# Fitting an antibody to a DNA ligase BRCT domain

How can an antibody grip a surface where exposed leucines lie among glutamates and polar loops? It must cover nonpolar patches without stripping water from charged groups that get nothing in return. That is the problem posed by this site on the BRCT domain of DNA ligase from Synechocystis sp.

Target sequence: TDSGKLKGKTFVLTGTLPNLSRLEAQELIEQSGGKVTSSVSTKTDYVLLGDKPGSKAAKAESLGIKLLSEAEFLQLLEP

Starting antibody Fv: VH: EVQLVQSGAEVKKPGESLKISCKGSGYTSDLFTIGWVRQMPGKGLEWMGDILWNFLRAYYSEKFKVQVTISADKSISTAYLQWSSLKASDTAMYYCARIDLPPTPAVDYWGQGTLVTVSS VL: DIVMTQTPLSLSVTPGQPASISCRSSQSLLDYYGKNFFHWYLQKPGQSPQLLIYEGSNRYEGVPDRFSGSGSGTDFTLKISRVEAEDVGVYYCMQSLQRPHTFGQGTKVEIK

Here is the predicted structure of the unmutated complex.
Amino acid sequence: TDSGKLKGKTFVLTGTLPNLSRLEAQELIEQSGGKVTSSVSTKTDYVLLGDKPGSKAAKAESLGIKLLSEAEFLQLLEP
Amino acid sequence: EVQLVQSGAEVKKPGESLKISCKGSGYTSDLFTIGWVRQMPGKGLEWMGDILWNFLRAYYSEKFKVQVTISADKSISTAYLQWSSLKASDTAMYYCARIDLPPTPAVDYWGQGTLVTVSS
Amino acid sequence: DIVMTQTPLSLSVTPGQPASISCRSSQSLLDYYGKNFFHWYLQKPGQSPQLLIYEGSNRYEGVPDRFSGSGSGTDFTLKISRVEAEDVGVYYCMQSLQRPHTFGQGTKVEIK
């Protein structure tokens, strides 16, 4: 019922999330129809951003890509 | 509303095994953790570890990593804390605690506690 | 592990007077978005802990407005504007920024 909420959406993951591992976050994204890629581009819909993010955070900001905290990301998955 | 109900008090001898439980009700999602918190007699609160409900993946404080096992059975909404060999120093009150991941990672619900007494 | 240090460890308060409890963490509890992963709990005698303040300053549902939290990063304060008999117990700060989560040592509040 929630498997398509992120259909067509592309994510980049960066930094350390407070509760989810990167693999767990990726699994949730993919279960919901989304995709995870390794680099930020103008085609990226969201950056899921944890603590101590690297250069990907700066690139996302420069390209105007929406940044999501873990909590905001999880709220997208709630009914 | 979420409720956490723990199993009853235990009196055990050193070397015995023990598994205590925390049964939840009112869960509306699986995006939360159930943690276990120890309170030794007259002492403060210590986080032992937790289980991420969605994936049933347990995480441990280094202090408790080899001493206990944290597990859960989703079909009966129950989390467990287990010792293979109790020590007298395990005498304590044990609470289960829920952290609801969205919107904030704070413990919002606590079990009533399970008193474990280990003595010869 | 993040060390949480509470002061004082005990308070004896005349009813109706204010109380203040401090908690300091060994590292910043702010995330990238400015959220403090810091919380206050009260454990009344013979009871489980209960949430009072989350994210440093937000009162949990049903918590009286005489309780307030302030501070950010490494230094946090809980204030009770007028202590009542029902406020007796041990107050704990807690961080949830990283595993393992850690608590302060507790501050016992008594009425004299």

All structures and outcomes here are computed predictions, untested by experiment. Binder residues are marked heavy or light, and numbering runs sequentially along each chain. Each variant is made from, and compared with, the best design so far, the incumbent.

## 1. Heavy F55N

Heavy F55, in CDR-H2, lies against target E24, E27 and L28. Does a small polar amide suit this partly acidic helix?

Predicted binding is greatly reduced, and phenylalanine stays. The variant cannot be placed reliably on the target, so its contacts are unknown, but lost nonpolar surface is a plausible cause.

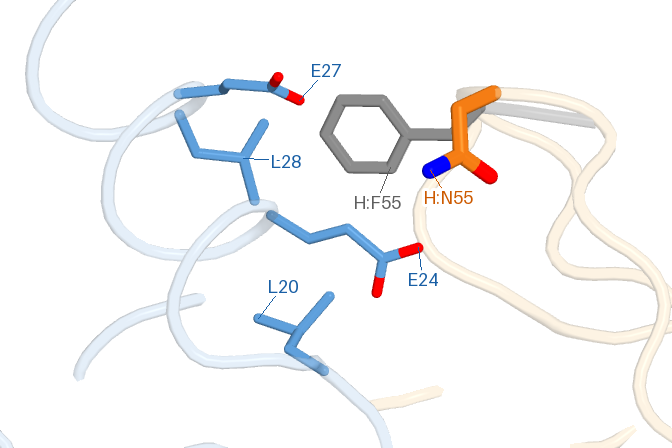
Heavy F55N laid onto the earlier pose, with the old side chain gray, the new one orange, and target L20, E24, E27 and L28 blue. Only one of the repeated predictions is pictured each time, with dashes for its possible hydrogen bonds; the text goes by what most predictions agree on, which may be fewer bonds.

## 2. Heavy F55L

What if leucine, nonpolar but branched, replaces that same ring against target E24, E27 and L28?

Computed binding goes up, and this variant becomes the incumbent. Leucine keeps all three partners. Heavy N54 now meets target L28 and hydrogen-bonds to Q31, while heavy R57 gains a salt bridge to target E27, although heavy Y59 loses its bond to target E24. The smaller side chain may let the loop sit more snugly.

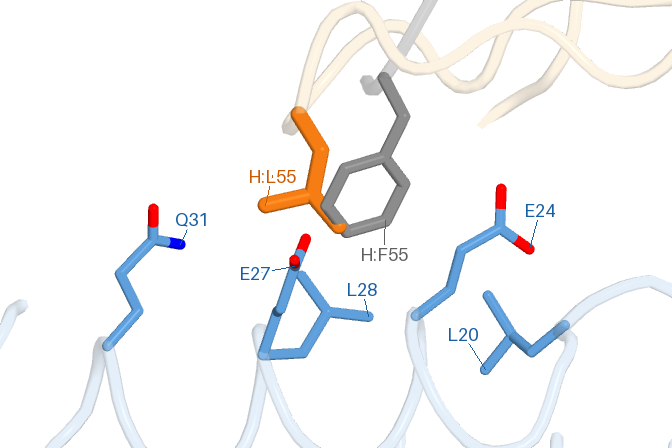
Heavy F55L beside target L20, E24, E27, L28 and Q31.

## 3. Heavy P102Y

Heavy P102, in CDR-H3, rests on target L74 and Q75. How does a bulky tyrosine fare there?

It underperforms in silico. Tyrosine contacts target A71 and hydrogen-bonds to Q75 but leaves L74, and light L97 and R99 lose packing. Accommodating the ring may shift the wider interface.

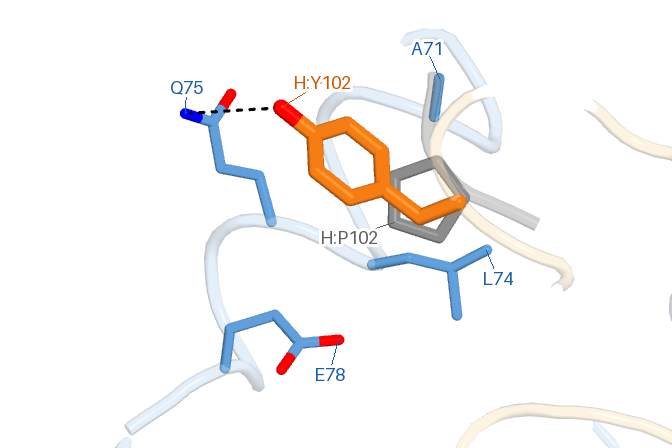
Heavy P102Y beside target A71, L74, Q75 and E78.

## 4. Heavy P102A

And what happens with little alanine in place of the proline on target L74 and Q75?

The substitution is predicted to weaken binding, so proline remains. Alanine only grazes target A71 and L74, and light R99 and H101 lose contacts around target N19. Proline's compact, rigid ring probably supplies a fit that neither replacement reproduces.

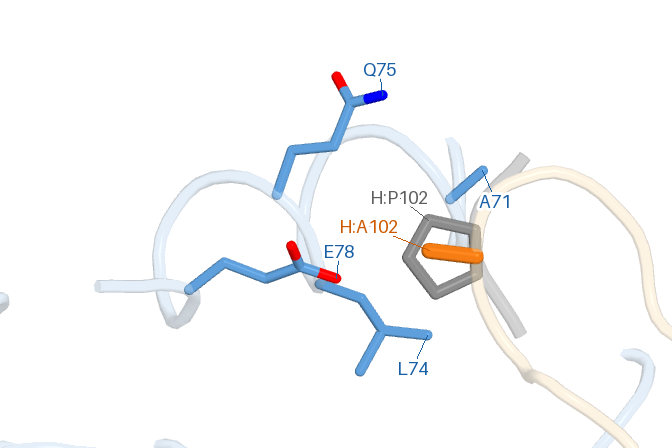
Heavy P102A near target A71, L74, Q75 and E78.

## 5. Light Y33F

Light Y33, in CDR-L1, touches target L49 and S69 and hydrogen-bonds to the latter's backbone. What follows from removing its hydroxyl?

Predicted binding is greatly improved, and the substitution is carried forward. Phenylalanine nestles against target L49, L67, L68 and S69. A partly buried hydroxyl must shed water and meet strict bonding geometry, and here those costs may exceed what the bond repays.

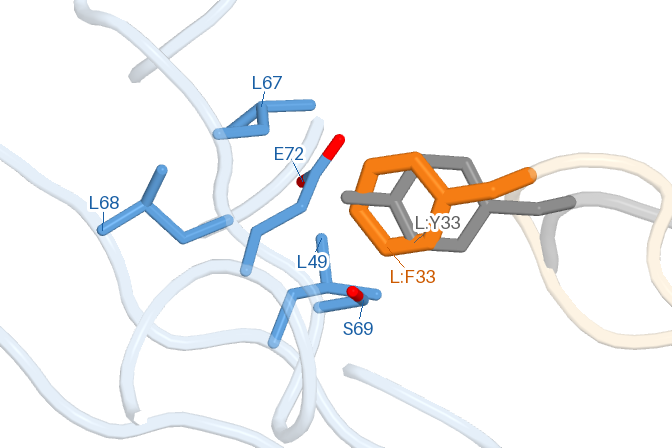
Light Y33F beside target L49, L67, L68, S69 and E72.

## 6. Light R99S

Light R99, in CDR-L3, lies along target N19 and L20 and hydrogen-bonds to the N19 backbone. Does a short serine suit this loop?

Computed binding goes down, and arginine is kept. Serine bonds to the backbone of target P18 instead. The earlier packing disappears, though that alone does not establish the cause.

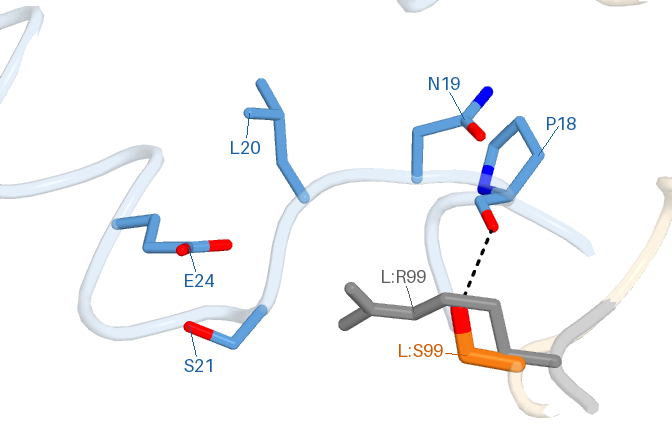
Light R99S near target P18, N19, L20, S21 and E24.

## 7. Light F33L

Light F33 covers target L49, L67, L68 and S69. What does trading a ring for leucine do here?

It is predicted to destabilize the complex severely, so phenylalanine stays. Leucine merely brushes target S69, and neighboring light Y32 loses target P53 and A57. This patch seems to need the reach and flat face of an aromatic ring.

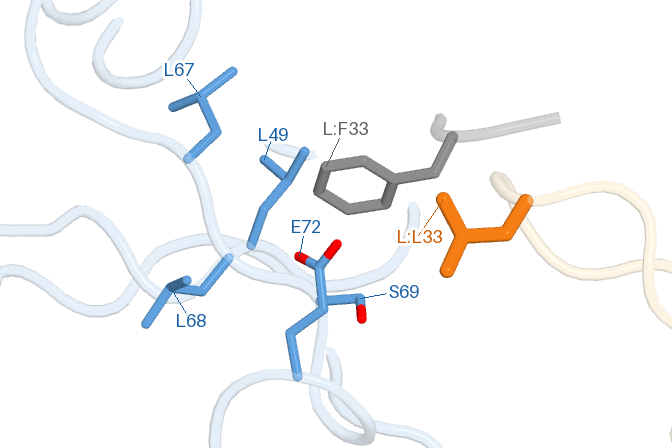
Light F33L with target L49, L67, L68, S69 and E72.

## 8. Heavy L55A

In the incumbent, heavy L55 sits against target E24 and L28. What comes of trimming it to a methyl group?

Computed binding falls sharply, and leucine is retained. Alanine makes no lasting contact, and heavy N54 loses its bond to target Q31. Taken together, the four residues tried suggest that this position needs substantial nonpolar bulk, with leucine fitting best.

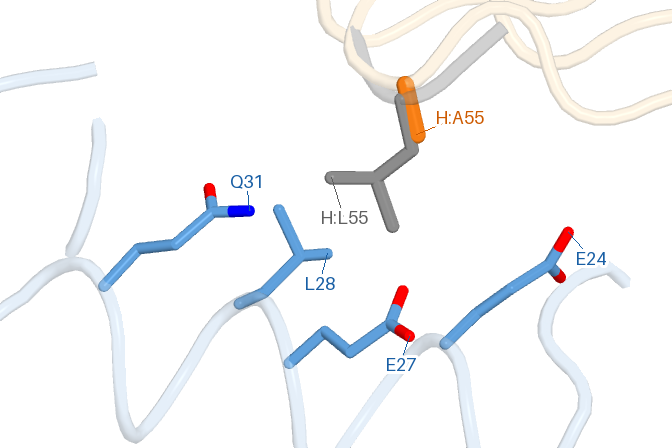
Heavy L55A beside target E24, E27, L28 and Q31.

## 9. Heavy P103Y

Heavy P103, in CDR-H3, scarcely reaches target A71 and Q75. How does tyrosine do in place of this second proline?

The variant outperforms the incumbent in silico and replaces it. Tyrosine meets target Q75 and E78, while heavy P102 trades packing against target Q75 for a backbone hydrogen bond. Removing proline may let the loop settle differently, so the ring itself need not be responsible.

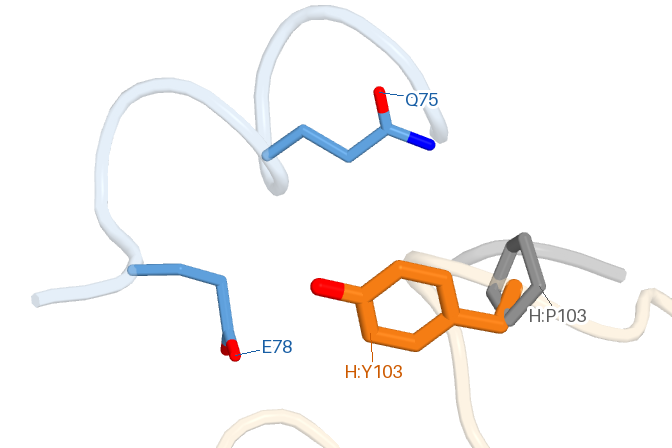
Heavy P103Y near target Q75 and E78.

## 10. Light R99G

Light R99 now touches target N19, bonds to its backbone and forms a salt bridge with target E24. What if the side chain goes altogether?

Predicted binding is essentially unchanged, and the incumbent stands. Glycine only skims target P18, so arginine's contacts appear dispensable in this background. The contacts do not explain why glycine is tolerated when serine is not.

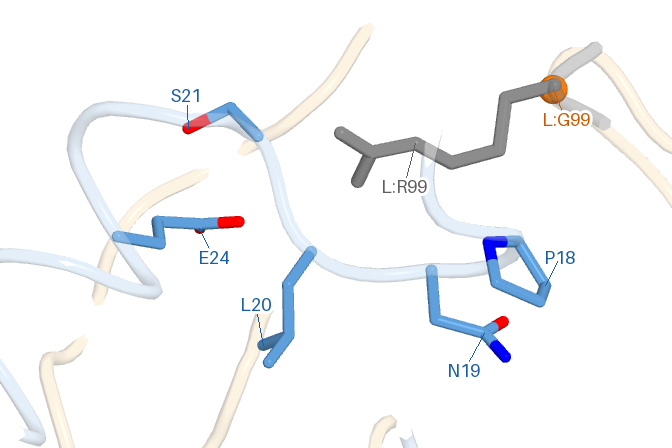
Light R99G with target P18, N19, L20, S21 and E24.

## 11. Light L97V

Light L97, in CDR-L3, leans on target D51. Does shortening it to valine matter?

Computed binding holds about level, and leucine stays. Valine makes only glancing contact with target L17, P18 and D51, while light Q27 gains a hydrogen bond to target K52. Nonpolar contact with an aspartate is probably worth little.

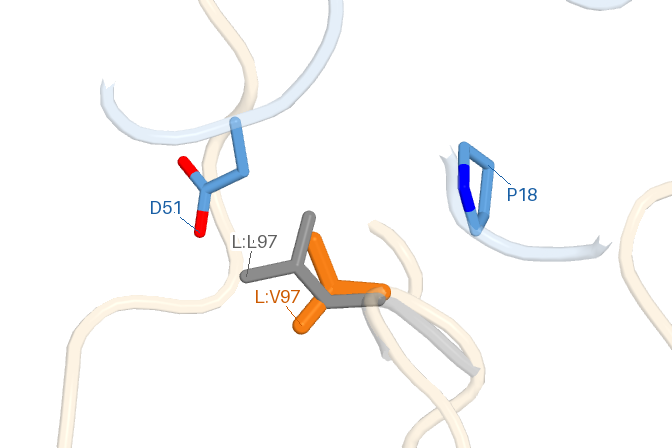
Light L97V beside target P18 and D51.

## 12. Light Y32N

Light Y32, in CDR-L1, spans target L49, P53, A57 and L67 and hydrogen-bonds to E61. How does asparagine compare?

It performs about equally in silico and is not adopted. Asparagine keeps target L49 and bonds to the backbone of G50. That bond may offset the lost packing, or the tyrosine may contribute less than its footprint suggests.

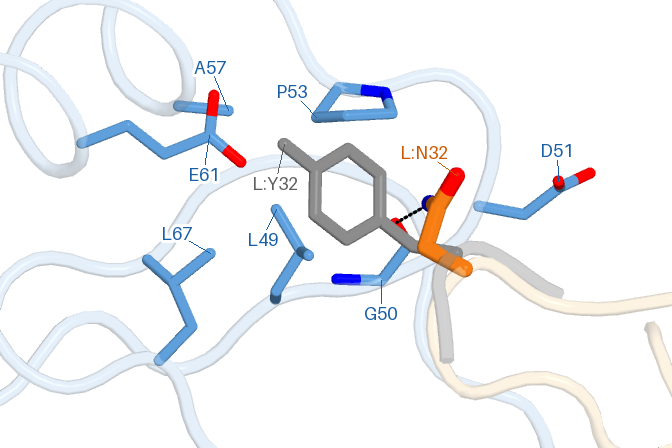
Light Y32N among target L49, G50, D51, P53, A57, E61 and L67.

## 13. Light F37V

Light F37, also in CDR-L1, rests against target P18. What is the effect of valine here?

Predicted binding hardly moves, and the incumbent is kept. Valine has no consistent target partner, which suggests that the contact between ring and proline is peripheral.

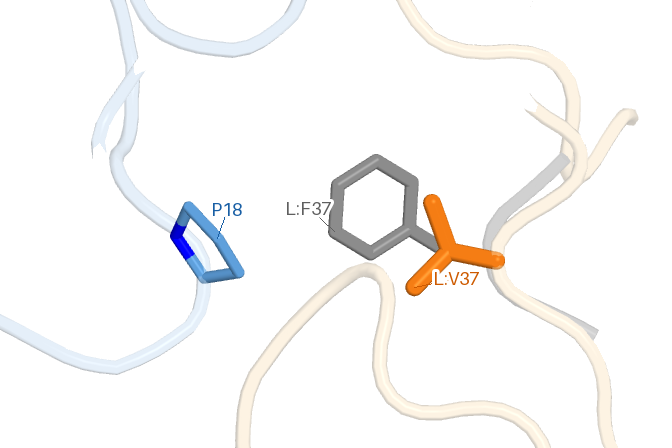
Light F37V near target P18.

## 14. Light Q27K

Light Q27, in CDR-L1, just brushes target D51 and K52. What does a positive charge do beside this pair?

Computed binding stays much the same, so glutamine remains. Lysine forms a salt bridge with target D51 but also approaches the positive K52. Attraction and repulsion may roughly cancel.

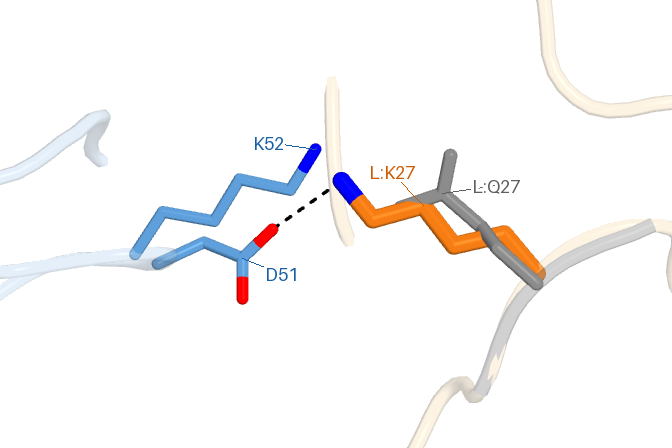
Light Q27K beside target D51 and K52.

## 15. Heavy L101M

Heavy L101, in CDR-H3, contacts both target N19 and L74. How does the more flexible methionine fare?

Predicted binding is about unchanged, and leucine is retained. Methionine reaches the same two residues, so either nonpolar side chain appears adequate.

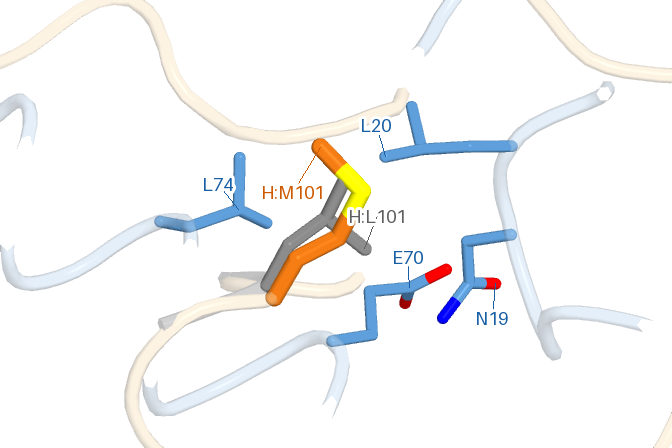
Heavy L101M among target N19, L20, E70 and L74.

## 16. Heavy L101D

What if aspartate takes that leucine's place against target N19 and L74?

This substitution is predicted to weaken binding and is dropped. Aspartate keeps both partners but sits close to target E70, and heavy L52 loses target E24. Charge repulsion and the cost of dehydrating a carboxylate are likely reasons, and neither applies to methionine.

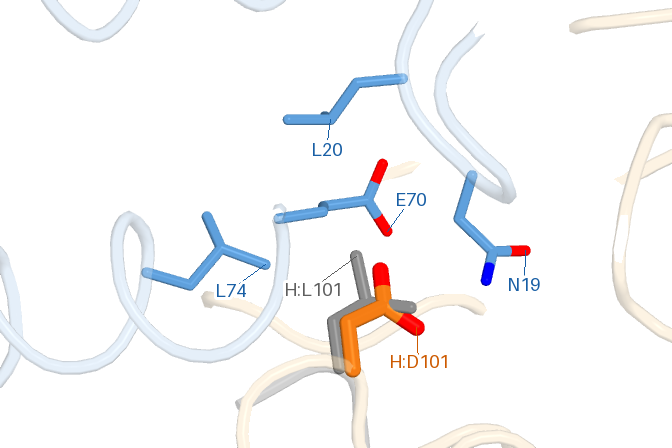
Heavy L101D with target N19, L20, E70 and L74.

## 17. Heavy Y103S

Heavy Y103 lies against target Q75 and E78. What happens when it shrinks to serine?

The variant roughly matches the incumbent in silico, and tyrosine stays. Serine has no persistent contact, while heavy P102 regains packing against target Q75. The earlier gain may therefore owe more to removing proline than to adding a ring.

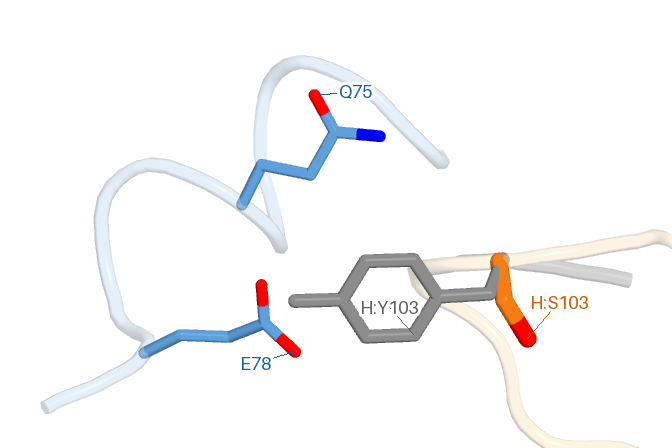
Heavy Y103S beside target Q75 and E78.

## 18. Heavy R57S

Heavy R57, in CDR-H2, runs along target L23 and E24 and forms a salt bridge with E27. How does serine do on this acidic helix?

It is predicted to strengthen binding, and the variant becomes the incumbent. Serine touches target E24 and hydrogen-bonds to it, and light R99 regains target L20. A short hydrogen bond donor may cost less to immobilize and dehydrate than a long, charged arginine.

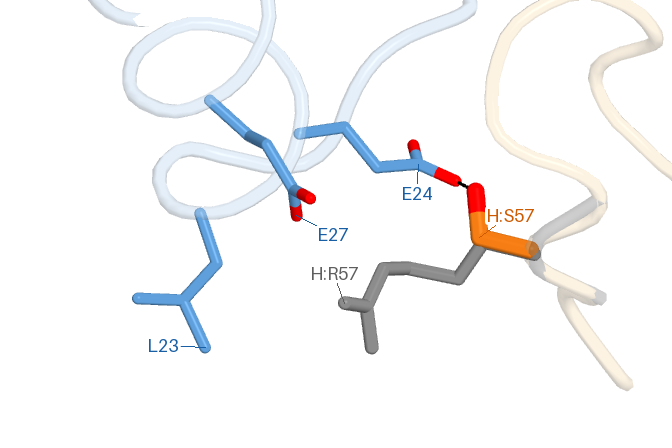
Heavy R57S near target L23, E24 and E27.

## What does this target want from a binder?

The best design carries heavy F55L/R57S/P103Y and light Y33F. Its interface is confidently modelled, and its predicted binding is greatly improved over the start.

Final sequence: VH: EVQLVQSGAEVKKPGESLKISCKGSGYTSDLFTIGWVRQMPGKGLEWMGDILWNLLSAYYSEKFKVQVTISADKSISTAYLQWSSLKASDTAMYYCARIDLPYTPAVDYWGQGTLVTVSS VL: DIVMTQTPLSLSVTPGQPASISCRSSQSLLDYFGKNFFHWYLQKPGQSPQLLIYEGSNRYEGVPDRFSGSGSGTDFTLKISRVEAEDVGVYYCMQSLQRPHTFGQGTKVEIK

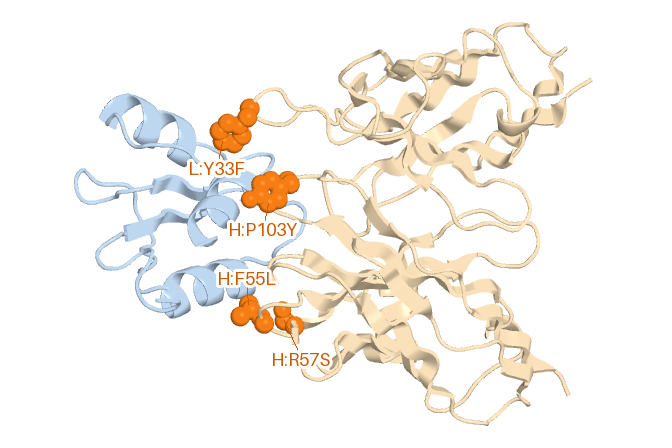
The final complex, with the target pale blue, the binder pale orange and side chains that differ from the start as orange spheres.

Above all, the predictions favor two nonpolar anchors of different shapes: leucine at heavy 55, against the target helix bearing E24 and L28, and phenylalanine at light 33, on target L49 and L67 through S69. Near target L74, they favor proline at heavy 102 and leucine or methionine at heavy 101. Serine is preferred to arginine at heavy 57, and either tyrosine or serine serves at heavy 103. Light 27, 32, 37 and 97 each tolerate the one substitution tried, while light 99 accepts glycine but fares worse with serine.

The predictions argue against small or polar residues at heavy 55, adding a hydroxyl or losing the ring at light 33, replacing heavy P102, and placing a negative charge beside target E70. On this surface, they reward well-fitted nonpolar side chains more reliably than added hydrogen bonds or salt bridges.